# Shaping a minibinder against a Vibrio GrpB protein

A phenylalanine on one of the target's helices is a landmark of this site, with the N-terminal end of the starting binder gathered around its ring. The target is a GrpB family protein from Vibrio, and the binder is a 79-residue miniprotein.

Target sequence: MKLGLANHKVDVVKHDPAWRQEFVRCRSELALMTEIPLTQIEHIGSTAIMNMPAKPIIDMVLGIEHFPHVSPKLIDALKSVGFLRLKVEKQDEIVFAKFTDDSYQVKTHYLHITQYQGQLWRDWIQFRDRLNGSAELRSEYLTLKFSLVEQAEITIEKYTDAKAEFVKKTISI

Starting binder: MDVDDVSDEELERLSSSIRSRARRFLEENGLDSEEAYSAVLDVFLDDLFGFPRFRSSPTSEDFLEAARSYSPSAIEDLQ

Predicted starting complex, target first:
């Protein structure tokens, strides 16, 4: 299993079934140490979508009952299994990352903490599930990503607009 | 493009394009460090092949702020 990227290498790789296995292992470890139910920890992002090429970094969501309150006990439990809080400030999520070693140069997992069954939780799960339910949507998404990245003159804003429209369409119907 | 038919060569070409886009973004914003490059790649890849955002599209400044927030120096627990 190739998880994480070393030395600033950018590798989008073919889907690896071991990504799901690593999610399951990590979820069990998290649930044990945090006492958060398994059902409140989900695999999200491109590594959770069948056959989808992705950067080999596992995205996970952990739902809590009273977001944005993250107790010191929860923070300590996450640290004990290698998840460190990032300084990122976002309205609906708090982000932790796990790394290959204590140089902190290579991430292997992101853990996104948000309100359990809040809007962001539901959107992440629905996007994953819609793509897993439709080979056509998976092909459209991959084609869109290739077309956007290979258009040398496209701005970051335009590429994110096109992607956001695909995501919004996908979770609506 | 069928996800089942994508080749290693196509993925390498895509990865190369992403690296070029990240380097251009840094040049346009006057940044020239390995930490900034790594952070921008992480954010750019997360937006493209990681977890997509569902809200308004980020601006170049939003990408820069996020990149600084995802770098190794942005870990709260290191203090």

That phenylalanine is target F146. All structures and effects on binding described here are computed, not measured. Each variant is made from and compared with the template, the best design so far. Mutations always refer to the binder.

## 1. V3P

Problem: What does V3P do in the N-terminal loop?

Solution: The modelled interface improves. P3 keeps the valine's contacts with target N51, R138 and L142, though not M52. Proline may help by stiffening the loop while remaining nonpolar. V3P enters the template.

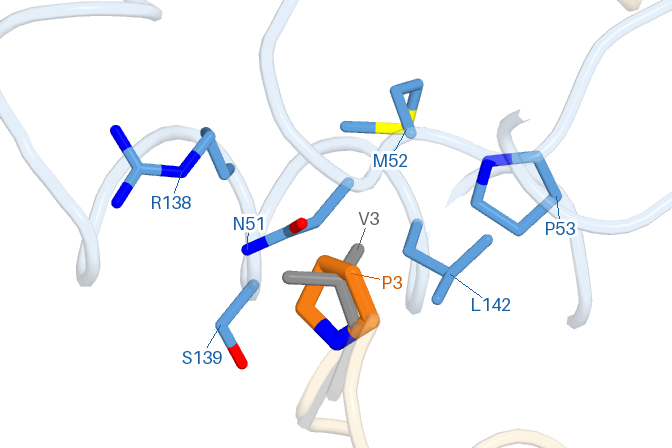
V3P near target N51, R138 and L142, with the old side chain gray, the new one orange and target residues blue. Dashes in these pictures mark polar contacts in a single prediction; the text goes by what most predictions agree on, which may be fewer bonds.

## 2. L11I+S57A+E76D

Problem: How does L11I+S57A+E76D fare?

Solution: It is predicted to impair binding. In helix 1, I11 loses target V13 and F146 while gaining V12. In the loops, A57 touches target T160 but cannot make serine's hydrogen bond to D161. The shorter D76 loses all steady contact, including a salt bridge and backbone hydrogen bond with target R85. Any of these losses could be responsible.

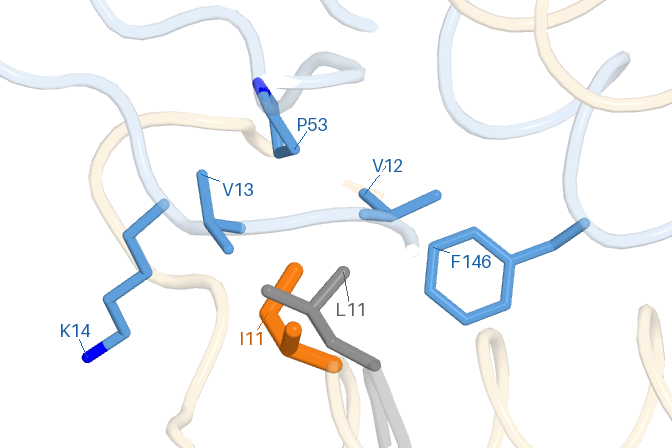
L11I beside target V12, V13, K14, P53 and F146.

## 3. L11R+L48V+D77T

Problem: What follows from L11R+L48V+D77T?

Solution: The modelled interface deteriorates sharply, and no reliable binding arrangement emerges. In the template, L11 lies against target V13, P53 and F146, L48 in helix 2 meets target L148 and Y159, and loop residue D77 touches target L84 and R85. Putting a charge among nonpolar neighbors or shortening residue 48 could be costly, but neither is tested alone.

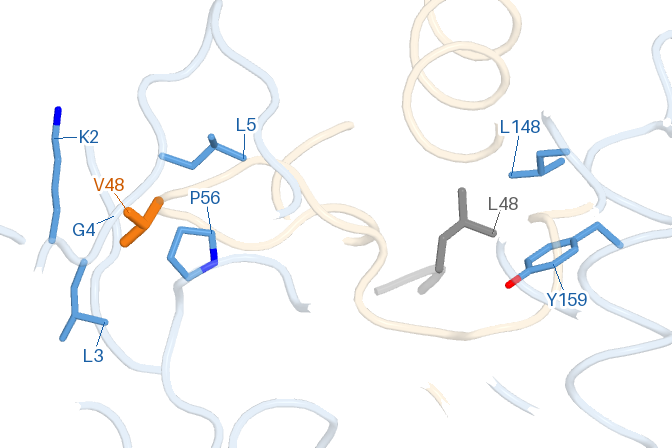
L48V near target L148 and Y159, with the variant laid onto the earlier design's pose.

## 4. M1Y+D46K

Problem: How does the binder respond to M1Y+D46K?

Solution: A large loss of binding is predicted, with no trustworthy pose. The template's M1 rests against target L142 and F146, while D46 in helix 2 forms a salt bridge with target K55. Charge reversal could turn that attraction into repulsion, although the bulkier tyrosine may also contribute.

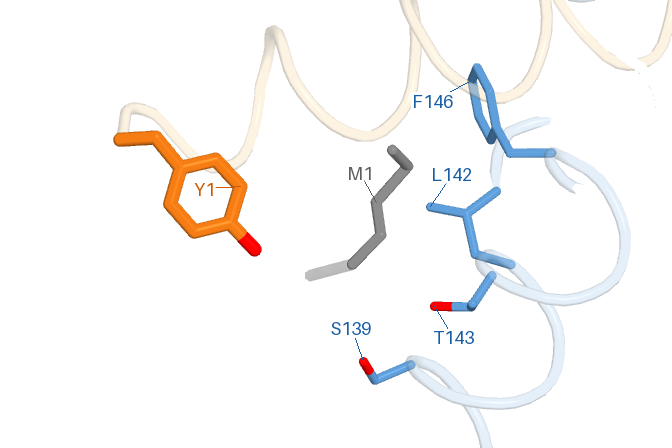
M1Y near target L142 and F146, with the variant laid onto the earlier design's pose.

## 5. R13K+F51R

Problem: What is the effect of R13K+F51R?

Solution: The modelled interface is about as good as before, and the template stays. K13 in helix 1 leans on target V149, which arginine only grazed. Loop residue F51 touched target D59 and W124, whereas R51 forms a salt bridge with D59 and a hydrogen bond with H112. It also approaches the positive target K90, so gains and costs may cancel.

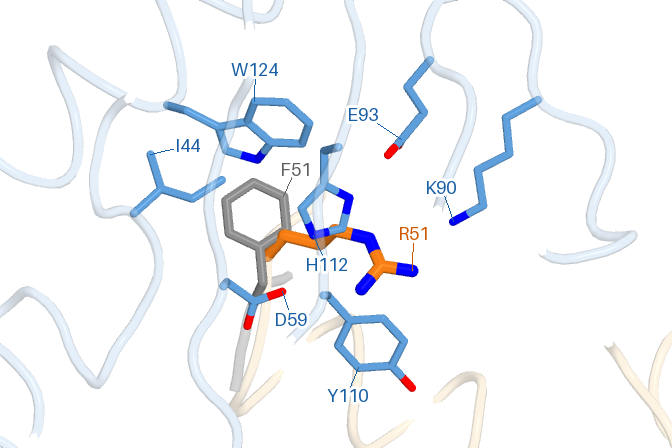
F51R among target D59, K90, H112 and W124.

## 6. P3N+L11F

Problem: Does P3N+L11F help or hinder?

Solution: The pair is predicted to impair binding. N3 hydrogen-bonds to the backbone of target N51 but loses R138, and binder D4 gives up its own hydrogen bond to N51. F11 keeps most of leucine's neighbors, exchanging target V13 for V12. Lost proline rigidity or a poorer fit of the aromatic ring might explain the result.

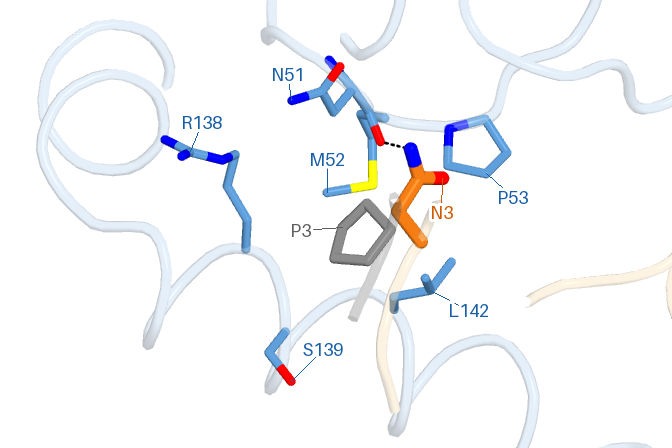
P3N beside target N51, P53, R138 and L142.

## 7. L48M+L78Y

Problem: What happens with L48M+L78Y?

Solution: Predicted binding is essentially unchanged, so neither mutation is kept. M48 retains target Y159 but loses L148. Near the C-terminus, residue 78 trades target Y104 for K79 and L84. Both positions appear to tolerate these other hydrophobic side chains, at least together.

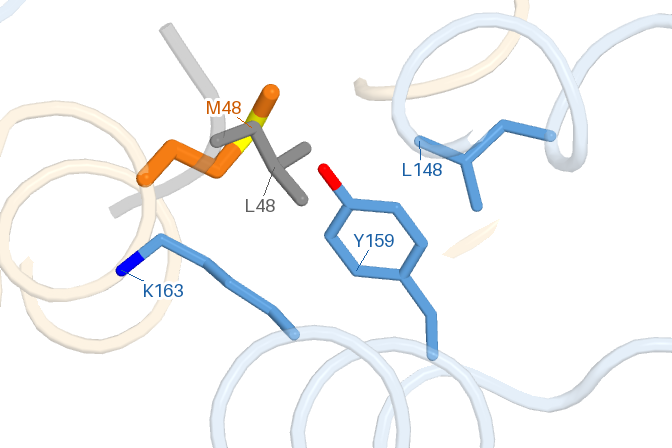
L48M near target L148, Y159 and K163.

## 8. F44N

Problem: What does F44N do in helix 2?

Solution: The modelled interface deteriorates. F44 lies against target I156, and N44 touches both I156 and Y159. Touching is not the same as fitting, however: a small polar amide probably covers this hydrophobic surface less well than a phenyl ring does.

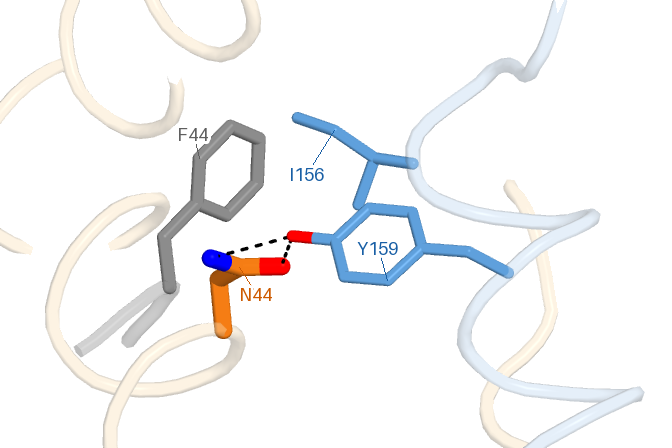
F44N against target I156 and Y159.

## 9. E10D+F54V+A74E

Problem: How does E10D+F54V+A74E compare with the template?

Solution: It is predicted to improve binding. D10 in helix 1 keeps glutamate's contact with target F146. In this template, loop residue F54 only brushes target T160 and A164, whereas V54 settles against D123, V167 and I171. E74, also in a loop, preserves the backbone hydrogen bond with target K87 and adds a hydrogen bond to N7 and a salt bridge with K107. Better nonpolar fit and charge pairing are both plausible causes. All three mutations carry forward.

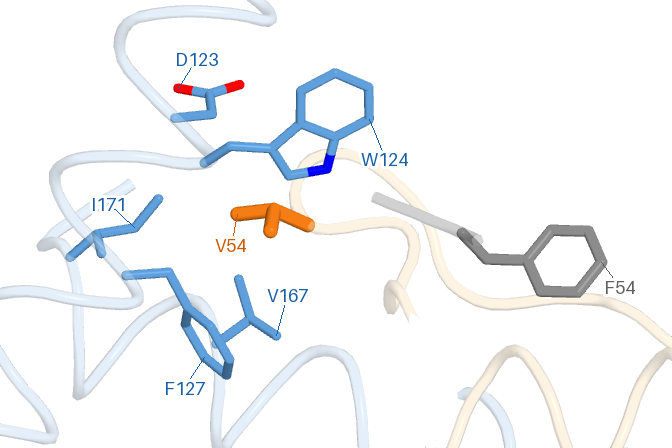
F54V near target D123, V167 and I171, with the old binder laid onto the new pose.

## 10. R24N+E74Y

Problem: What comes of R24N+E74Y?

Solution: The modelled interface deteriorates. R24 in helix 1 hydrogen-bonds to the backbone of target A152, but the shorter N24 finds no lasting partner. Y74 keeps target L86 and the K87 backbone bond while losing the polar links to N7 and K107. Reach at 24 and negative charge at 74 may both matter.

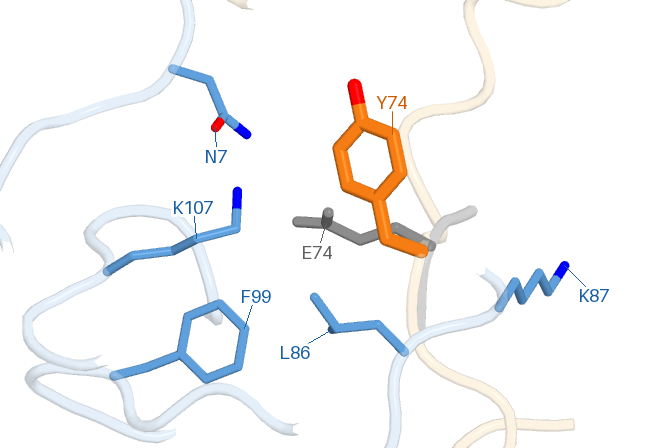
E74Y near target N7, L86, K87 and K107.

## 11. S17G+R21Q

Problem: What does S17G+R21Q do in helix 1?

Solution: The modelled interface improves. S17 touched target V149 and E150, while G17 only skims V149. R21 hydrogen-bonded to the backbone of target I154, and Q21 instead bonds to the backbone of L148, V149 and Q151. Its amide seems suited to capping the end of this target helix, and glycine may make room. Both mutations join the template.

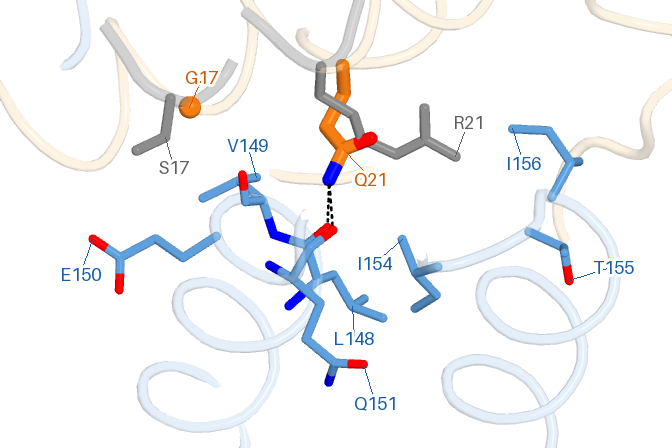
R21Q and S17G beside target L148, V149, Q151 and I154.

## 12. D42E+S73G

Problem: How does D42E+S73G affect the complex?

Solution: Predicted binding holds about level, and the template stands. D42 in helix 2 hardly reaches target H8, while the longer E42 hydrogen-bonds to Y110. Loop residue 73 keeps its backbone bond to target K87, which needs no side chain. The added hydrogen bond brings no evident net gain.

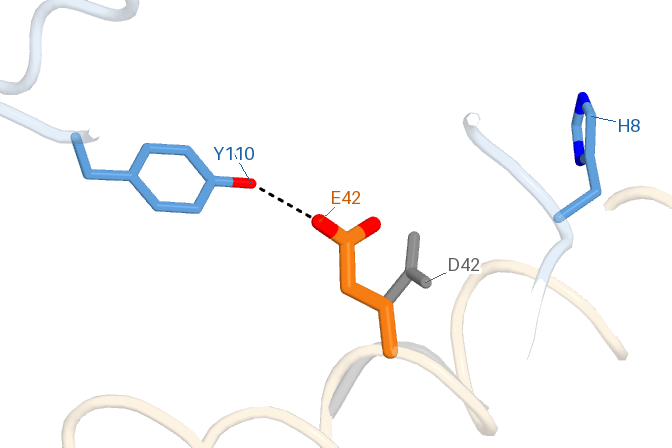
D42E near target H8 and Y110.

## 13. L14M+A66E

Problem: What results from L14M+A66E?

Solution: The modelled interface deteriorates severely. In helix 1, M14 keeps leucine's contact with target F146 and adds K145 and V149. In helix 3, A66 had no steady partner, while E66 touches target V88 and pairs with K90. These gains do not explain the outcome. Binder R53 loses its salt bridge with target D92 and its contact with L120, so disturbance of that loop may contribute.

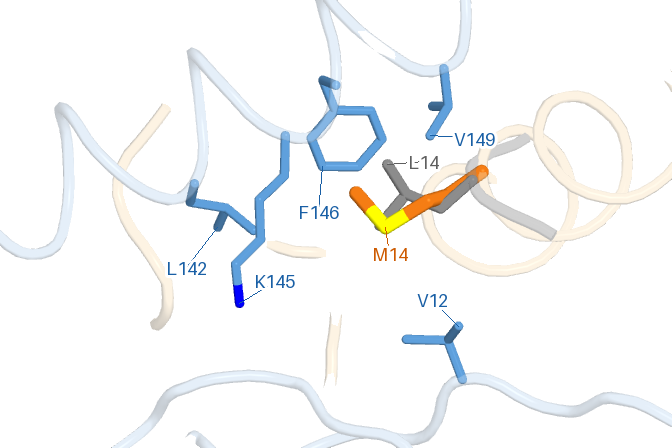
L14M beside target K145, F146 and V149.

## 14. R53K+F63Y+L78K

Problem: How does R53K+F63Y+L78K perform?

Solution: It is predicted to impair binding greatly. Loop residue R53 forms salt bridges with target D92 and E93 and lies against L120. K53 keeps only E93 and sits near the like-charged target K90. Y63 in helix 3 retains target I156, and K78 retains Y104, adding a hydrogen bond. Losing arginine's broad guanidinium group is a likely cause, though it is not isolated.

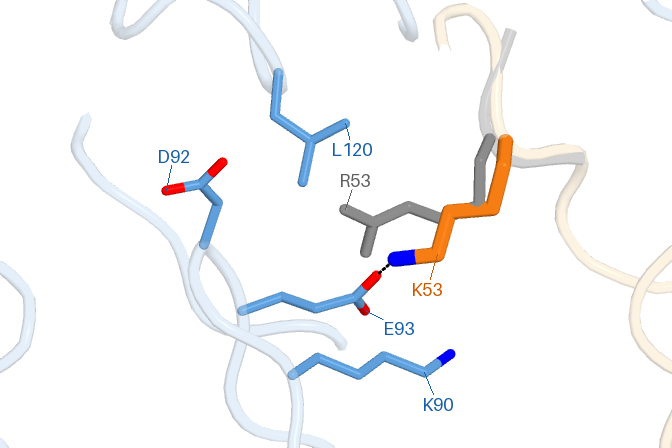
R53K among target K90, D92, E93 and L120.

## 15. S15N+V54I

Problem: What is the outcome of S15N+V54I?

Solution: The modelled interface deteriorates. N15 in helix 1 presses against target V10, D11 and V12, which serine only grazed, and hydrogen-bonds to the V12 backbone. I54 keeps target D123, W124 and F127 but exchanges V167 for I171. Elsewhere, binder F44 loses target Y159 and binder L45 loses target K55. The larger side chains may be nudging helix 2 out of place.

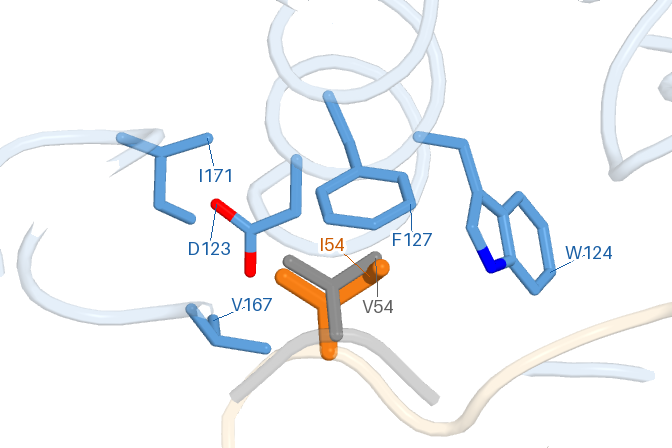
V54I against target D123, W124, F127, V167 and I171.

## What the target wants

The best design is variant 11, which carries V3P+E10D+S17G+R21Q+F54V+A74E. Its modelled interface is confidently predicted and greatly improved over the start.

Final binder: MDPDDVSDEDLERLSSGIRSQARRFLEENGLDSEEAYSAVLDVFLDDLFGFPRVRSSPTSEDFLEAARSYSPSEIEDLQ

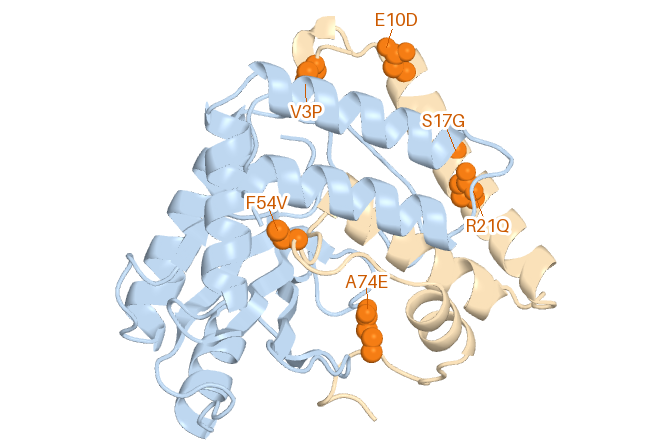
The final complex, with the target pale blue, the binder pale orange and side chains that differ from the start as orange spheres.

The predictions favor nonpolar binder side chains on the target's hydrophobic patches: P3 by L142, M1 and L14 by F146, L11 by P53, F44 and L48 by Y159, and a compact V54 by W124, F127 and V167. Only the preferences for P3 and F44 rest on single mutations.

Around these patches, they favor well-placed polar groups. Binder Q21 and R24 bond to the target backbone near the end of the F146 helix, and R53 pairs with target D92 and E93. The acidic binder residues D46, E74 and E76 meet target K55, K107 and R85, respectively.

The predictions argue against a small polar residue at binder position 44 and, less directly, against replacing L11 or R53, reversing the charge at 46, or shortening 24 or 76. Extra contacts alone are a poor guide, since several variants gain them without any predicted improvement in binding.